Residue replacements in a minibinder against a Thermococcus SpoVT/AbrB family protein

The target is a predicted transcription regulator of the SpoVT/AbrB family from Thermococcus.

Target sequence: MKETKEPLAKFHARLDKEGRIAIPKTIREALNIEKNDYVEVIVRKIEINPEKSIIKVLKQGYLVARVGAKGLIFLPADLKRDFDLHEKDIIEVLLLGYHKFDELVSEKGKKLLSKVQTSGKWIEVKQDELIPEDKVMKHFTYVFV

Starting binder sequence: ERKFLFTINGPFAFLKVKDAIITAYNKKDYLEVYIKYKGKIYMLKIPKKKKDDFGYYDVIIKESDLKKAKIVN

Co-folded model of the target and the binder:
């Protein structure tokens, strides 16, 4: 699918030594995201040039991940390898959506289980379309490599 | 009271919740926060204070704090 989905949140996270990134507590509280829920995210390997206000996007991947304790989600091992990601690397995260665990166990939610069955897998994203930010706040130039 | 929650650990953060859009920029000495809410865009400069264990600035803005904000249009 090539269509742009407007994210619910866009933030930066550091990769820990276990290959996890945290969805911030305040974002989880604002959106009511809890342990055992699933999130749909795009993760981006970036380089930031703060003097020129440029963010260079080197790699992008789409994944669905289960939310663990403290909002931690695992990045797939092959994603980390293909992106050459290391501990403490800063990653840009686009939160596209989430699925509540309670909804997944309902009869209606069983149709969503196939979507979450890809947890631990990822799809390369080559889309270079700008993700909408409020145009009043055009502070950074994105360069997609 | 309506609260606007966000966090930031990079050059900016973006959060869309219900009837509001929050965008925050990580400036040298402060966070520059824009809240689009009920047909207006508010700007606040929030001091950088305490990072959490993950290196994030967590910010809570109350609806009453918008009375002190600059309206941007």
């Amino acid at each position: 699918m090539k269509e742009t989905k407007e994210p619910l949140a866009k933030f930066h996270a550091r990769l820990d030594k276990e290959g996890r990134i945290a969805i911030p507590k305040t974002i989880r509280e604002a959106l009511n995201i809890e342990k055992n829920d699933y999130v749909e995210v795009i993760v981006r390997k970036i380089e930031i040039n703060p003097e020129k206000s440029i963010i260079k996007v080197l790699k992008q991947g789409y994944l669905v991940a289960r939310v663990g304790a403290k909002g931690l989600i695992f990045l797939p091992a092959d994603l980390k390898r293909d992106f050459d990601l290391h501990e403490k690397d800063i990653i840009e995260v686009l939160l596209l959506g989430y699925h509540k665990f309670d909804e997944l166990v309902s009869e209606k939610g069983k149709k969503l289980l196939s979507k979450v069955q890809t947890s631990g897998k990822w799809i390369e994203v080559k889309q270079d379309e700008l993700i909408p930010e409020d145009k009043v706040m055009k502070h950074f130039t994105y360069v997609f490599v | 009271e309506r609260k606007f929650l966000f966090t930031i650990n990079g050059p900016f953060a973006f959060l869309k919740v219900k009837d509001a859009i929050i965008t925050a920029y990580n400036k040298k000495d402060y966070l520059e926060v824009y809240i689009k809410y009920k047909g207006k865009i508010y700007m606040l400069k929030i001091p950088k204070k305490k990072k959490d264990d993950f290196g994030y600035y967590d910010v809570i803005i109350k609806e009453s704090d918008l009375k002190k904000a600059k309206i941007v249009n």

All structures and binding effects described here are computed estimates that await experimental testing.

The first variant carries Lys27Gln, in a binder loop where the lysine only grazes target His139. The replacement is predicted to be neutral and is not kept. Gln27 makes no steady contact with the target, suggesting that this peripheral position contributes little.

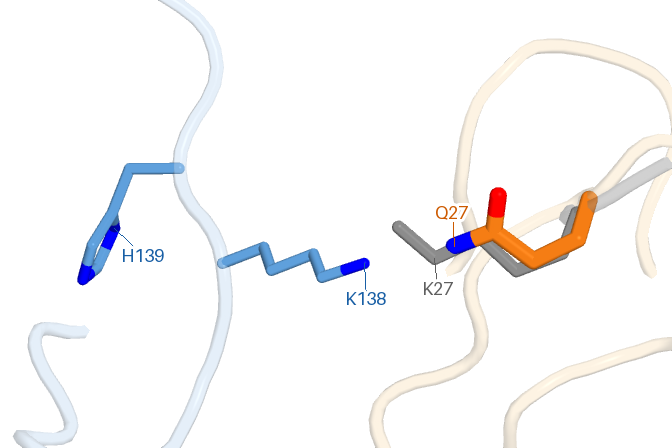
Lys27Gln near target Lys138 and His139, with the old side chain in gray, the new one in orange and target residues in blue. The close-ups each come from a single predicted structure, whose polar contacts are dashed; a bond that most other predictions lack is treated as absent in the text.

Tyr34Asn replaces a tyrosine on binder strand 4 that also lightly touches target His139. In silico the variant performs about as well as the starting design, which is retained. Asn34 has no stable contact, and binder Tyr56 loses its hydrogen bond to the target His12 backbone, apparently at little cost.

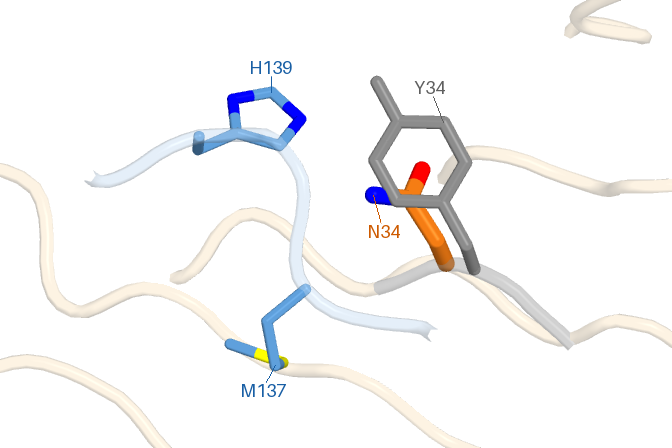
Tyr34Asn, with target Met137 and His139.

Phe14Tyr alters strand 2, where the phenylalanine lies against target Pro7, Ala9 and Lys10 and pairs backbone to backbone with Lys10. The replacement is predicted to strengthen binding and is carried forward. Tyr14 keeps the pairing, contacts target Leu8, Ala9, Lys10 and Pro132, and hydrogen bonds to target Glu6, although binder Tyr56 loses its bond to target His12. The hydroxyl probably helps by offering the carboxylate a donor while the ring preserves the packing.

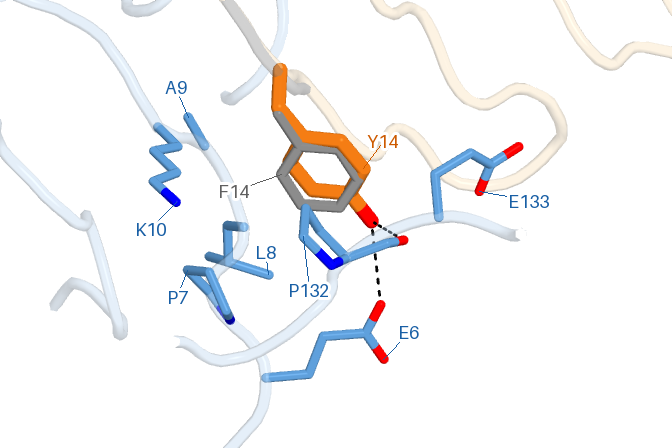
Phe14Tyr, with target Glu6 through Lys10, Pro132 and Glu133.

On strand 1, Phe6Val replaces a residue whose backbone hydrogen bonds to target Thr26. The predicted effect is negligible, and Phe6 stays. Val6 only brushes Thr26, so neither the ring nor that bond appears essential.

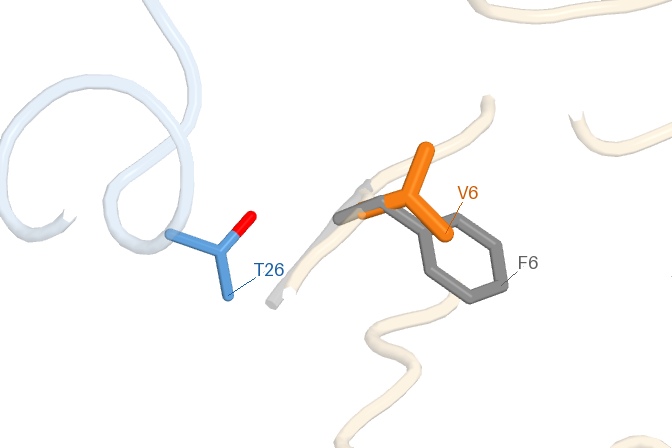
Phe6Val, with target Thr26.

Leu5Phe enlarges the neighboring residue, which rests against target Thr26. This variant underperforms the best design so far in silico. Phe5 still contacts Thr26, but binder Phe6 and Thr7 lose their backbone hydrogen bonds to it, and binder Leu15 leaves target Leu31. The bulkier ring may push strand 1 away from this target helix.

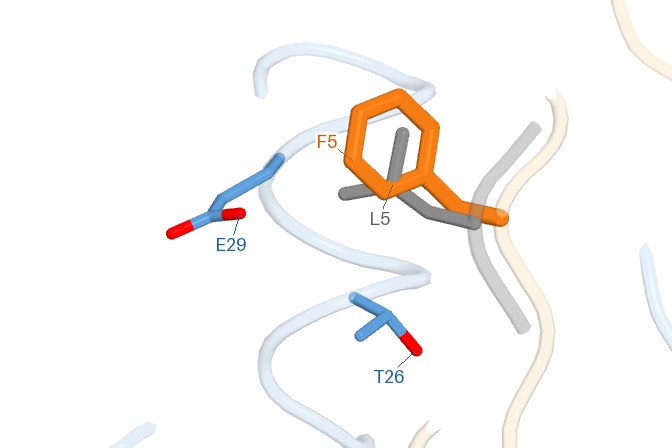
Leu5Phe, with target Thr26 and Glu29.

Phe54Tyr/Val72Pro changes a loop residue lying against target Ala22 and Lys70, and a strand 7 residue that skims target Val136. The pair is predicted to be deleterious. Tyr54 contacts target Ala22 and Leu72, Pro72 has no steady contact, and binder Leu15 and Lys16 lose packing against target Leu31 and Leu8, respectively. Proline lacks a backbone NH and may disturb the strand, but either replacement could be responsible.

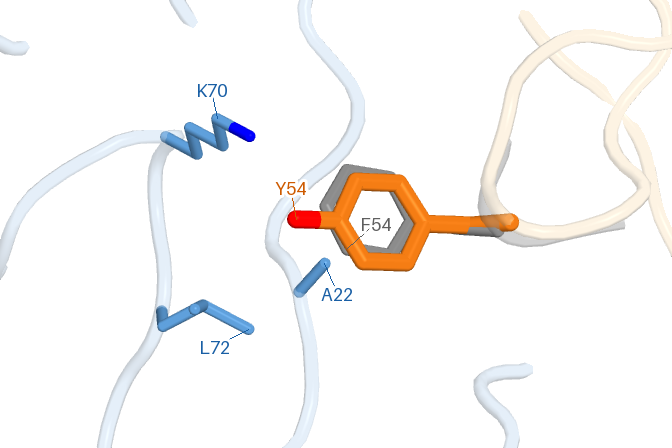
Phe54Tyr, with target Ala22, Lys70 and Leu72.

Phe12Arg replaces a strand 2 residue that sits among target Lys10, His12, Ile55, Phe140 and Tyr142 and makes a backbone hydrogen bond to His12. The predicted effect is strongly negative. The complex cannot be modelled reliably, so no new contacts can be assigned. The large, charged guanidinium group may fit this partly aromatic site poorly.

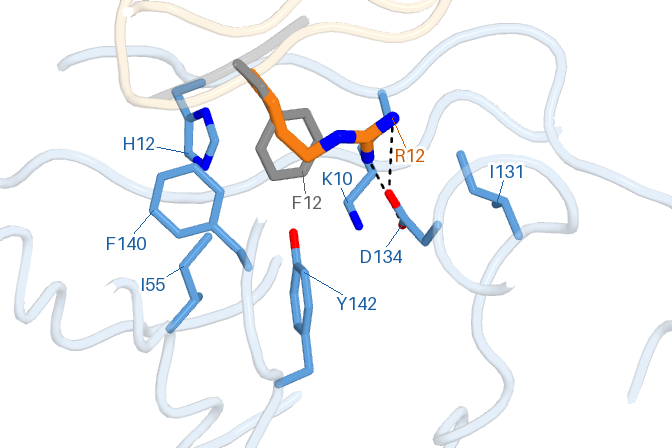
Phe12Arg, with target residues including Lys10, His12, Ile55, Phe140 and Tyr142.

In Phe6Ile/Asp53Glu, the outgoing phenylalanine has a backbone hydrogen bond to target Thr26, while the loop aspartate has no regular partner. The combination is predicted to be beneficial and becomes the best design so far. Ile6 touches Thr26 only lightly, Glu53 forms a salt bridge with target Lys70, and binder Leu15 and Tyr56 gain contacts with target Ile27 and Ala22, respectively. Glutamate's extra methylene plausibly brings its charge within reach of the lysine, though this variant does not separate the two replacements.

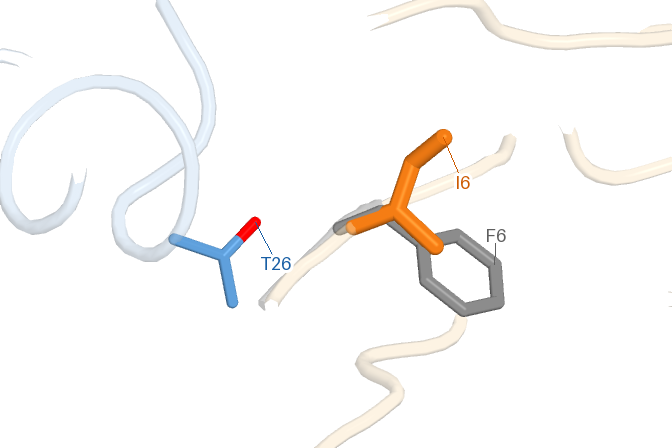
Phe6Ile, with target Thr26.

Ile6Tyr/Phe54Trp enlarges both the isoleucine that grazes target Thr26 and the phenylalanine against target Ala22 and Lys70. Together they are predicted to weaken binding. Tyr6 gains a backbone hydrogen bond to Thr26 as binder Thr7 loses its own, and Trp54 retains only Ala22. The salt bridge from binder Glu53 to Lys70 also disappears, perhaps because the indole shifts the loop, but neither replacement can be singled out.

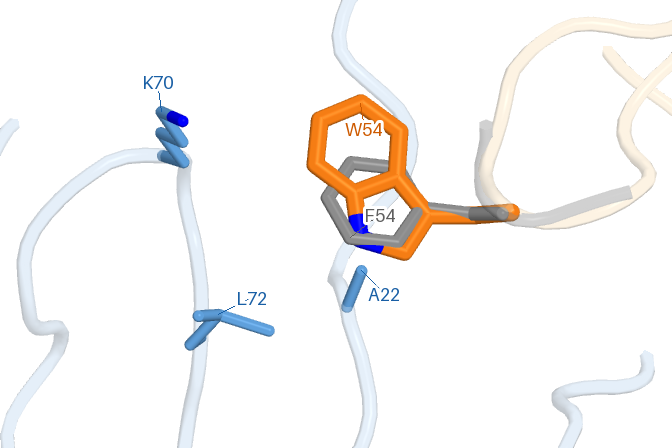
Phe54Trp, with target Ala22, Lys70 and Leu72.

Tyr14Phe/Phe54Asp removes the hydroxyl that bonds to target Glu6 and the ring that meets target Ala22 and Lys70. The variant underperforms in silico. Phe14 keeps its backbone pairing without the Glu6 bond, Asp54 makes no lasting contact, and the salt bridge from binder Glu53 is lost. Both replacements may contribute, since one reverses an earlier gain and the other removes nonpolar packing.

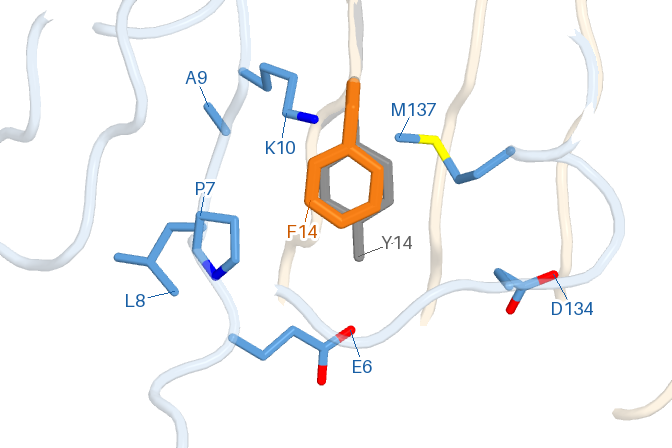
Tyr14Phe, with target Glu6 through Lys10, Asp134 and Met137.

Gly10Leu/Asp58Lys changes a loop glycine in marginal contact with target His12 and a strand 6 aspartate against target Thr26. This pair is predicted to be highly deleterious. Leu10 makes a backbone hydrogen bond to His12 and Lys58 still meets Thr26, but binder Leu5, Tyr14 and Leu15 lose contact with target Ala30, Leu8 and Leu31, respectively. Such scattered losses suggest a shifted binder, whether from reduced loop flexibility, the charge reversal or both.

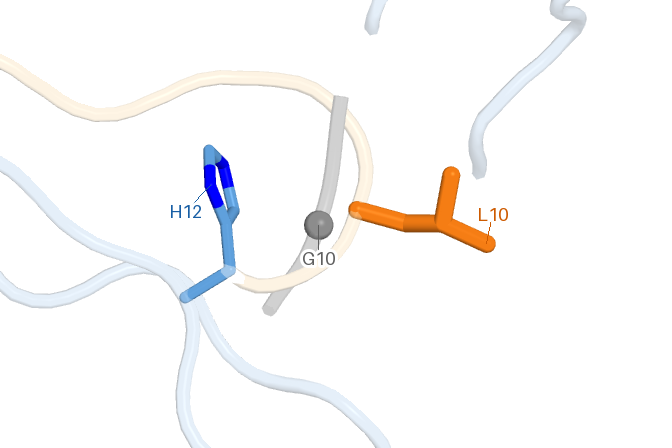
Gly10Leu, with target His12.

Tyr25Gly removes a strand 3 side chain that lies on target Met137 and His139. Predicted binding is essentially unchanged, and Tyr25 is retained. Gly25 scarcely reaches His139, and binder Phe12 loses some packing. New contacts from binder Thr23 to target Met137, and from binder Tyr34 and Ile41 to target Val136, may compensate.

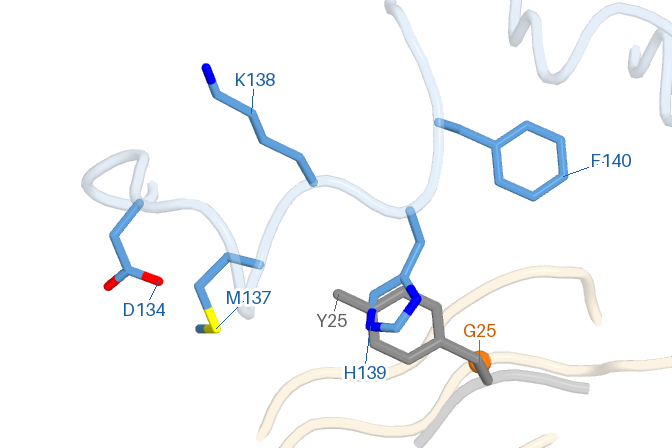
Tyr25Gly, with target Asp134 and Met137 through Phe140.

Ile6Phe restores the starting residue where isoleucine brushes target Thr26. The predicted effect is negative, even though Phe6 regains its backbone hydrogen bond to Thr26 and binder Thr23 picks up target Met137. The contacts do not explain this result. Isoleucine is favored when Glu53 is present, possibly because its shape supports the binder's own sheet.

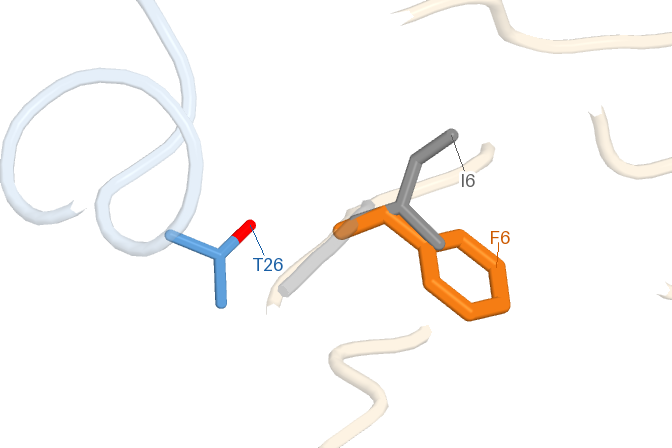
Ile6Phe, with target Thr26.

Gly10Ser/Thr23Asn replaces the glycine beside target His12 and a strand 3 threonine that hydrogen bonds to target Asp134. The pair is predicted to weaken binding. Ser10 makes only glancing contacts, and Asn23 trades the hydrogen bond for packing against target Met137, while binder Lys36 gains a salt bridge with Asp134. Losing a flexible glycine or a strand-favoring threonine may outweigh the added contacts.

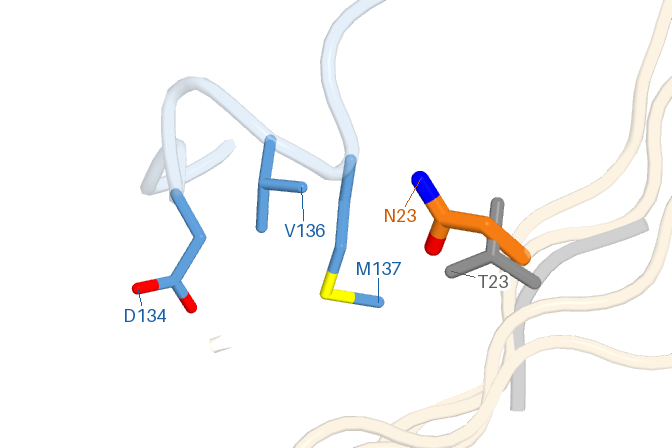
Thr23Asn, with target Asp134, Val136 and Met137.

Ala13Tyr places a large side chain on strand 2, where alanine just reaches target Lys10. The variant outperforms the best design so far in silico and takes its place. Tyr13 lies against target Ile27, which binder Leu15 no longer contacts. Binder Glu53 gains a backbone hydrogen bond to target Arg14, and binder Thr7 loses one to target Thr26. The ring likely covers nonpolar surface beyond the reach of a methyl group.

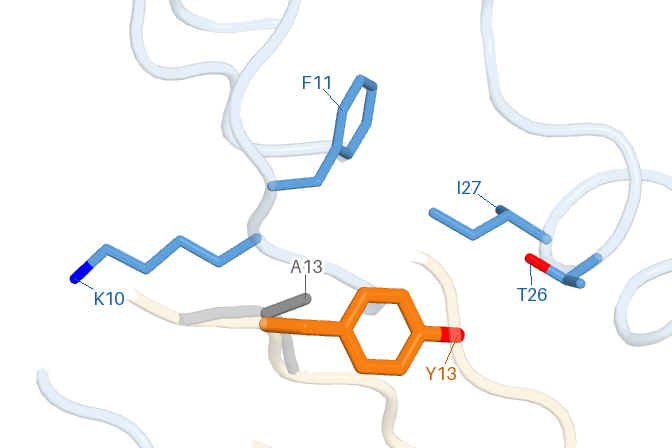
Ala13Tyr, with target Lys10, Phe11, Thr26 and Ile27.

Thr7Gly/Asn9Leu replaces a strand 1 threonine that contacts target Pro24 and hydrogen bonds to Thr26, and a loop asparagine loosely touching target His12, Ala13, Arg14 and Ile90. The predicted effect is strongly positive, and both replacements are kept. Gly7 makes a backbone hydrogen bond to Thr26 and Leu9 settles against Arg14 and Ile90, while binder Glu53 loses its bond to Arg14. Glycine may let the backbone approach the helix and leucine may bury more nonpolar surface, but their separate shares are unknown.

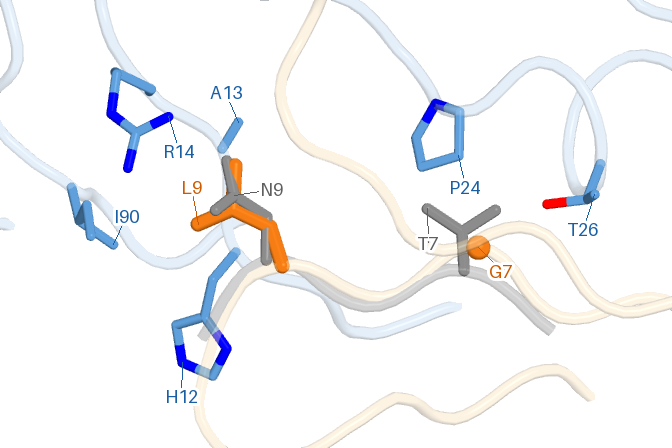
Thr7Gly/Asn9Leu, with target His12, Ala13, Arg14, Pro24, Thr26 and Ile90.

Leu9Met exchanges the leucine against target Arg14 and Ile90 for a more flexible side chain. It is predicted to be neutral, so Leu9 remains. Met9 contacts target His12, Ala13 and Arg14, suggesting that a similarly sized nonpolar residue can find comparable packing.

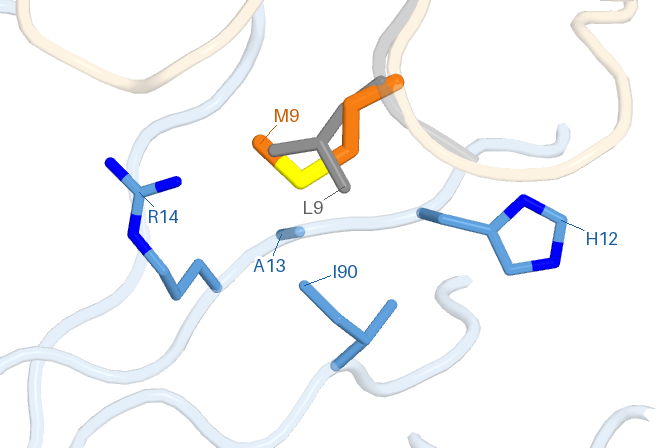
Leu9Met, with target His12, Ala13, Arg14 and Ile90.

Phe12Lys replaces the ring surrounded by target Lys10, His12, Ile55, Phe140 and Tyr142. The variant roughly matches the best design so far in silico and is not adopted. Lys12 keeps the backbone hydrogen bond to His12 and forms a salt bridge with target Glu133, which may offset the lost packing and the nearby like charge of Lys10. Arginine was tested in an earlier design, so the contrast may reflect the surrounding sequence as well as the side chain.

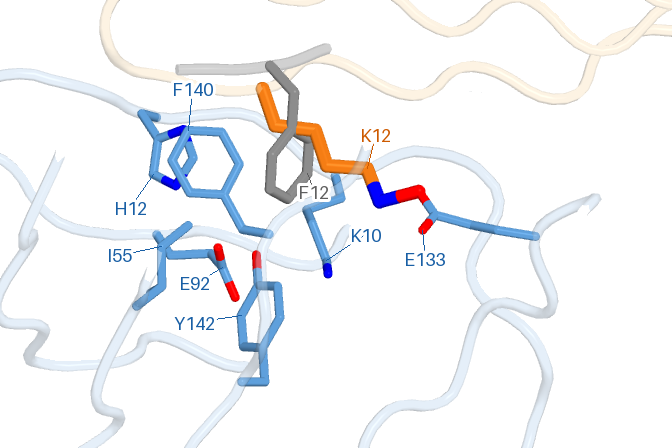
Phe12Lys, with target residues including Lys10, His12, Glu133, Phe140 and Tyr142.

The best design overall carries Phe6Ile/Thr7Gly/Asn9Leu/Ala13Tyr/Phe14Tyr/Asp53Glu. It far outperforms the starting design in silico, and its interface is modelled with confidence.

Final binder sequence: ERKFLIGILGPFYYLKVKDAIITAYNKKDYLEVYIKYKGKIYMLKIPKKKKDEFGYYDVIIKESDLKKAKIVN

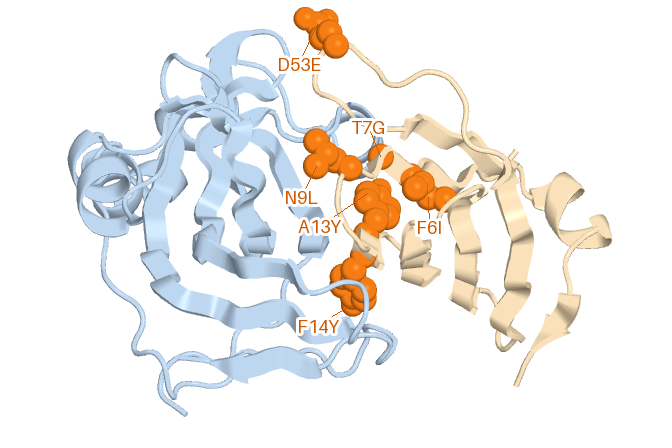
The final complex, with the target in pale blue, the binder in pale orange and side chains that differ from the start as orange spheres.

The predictions favor a binder whose strand 2 pairs, through the backbones of residues 14 and 16, with target Lys10 and Leu8, while binder Lys16 forms a salt bridge with target Glu6. Tyrosine is preferred at binder positions 13 and 14, although the Tyr14 bond to Glu6 is absent from the final model. Nonpolar surfaces of binder Leu5, Tyr13, Leu15 and Val17 cover the target helix around Ile27, Ala30 and Leu31. Glycine at binder position 7 is favored together with leucine or methionine at 9, and isoleucine at 6 together with glutamate at 53, which joins Phe54 in engaging target Lys70. Binder Phe12 occupies the site by target Phe140 and Tyr142, where lysine is also tolerated, and positions 25, 27 and 34 accept the replacements tried.

The predictions disfavor arginine at binder position 12 and phenylalanine at 5 or 6. They also argue against replacing Gly10 or Phe54, and against Asn23, Lys58 and Pro72, though that evidence comes only from paired replacements.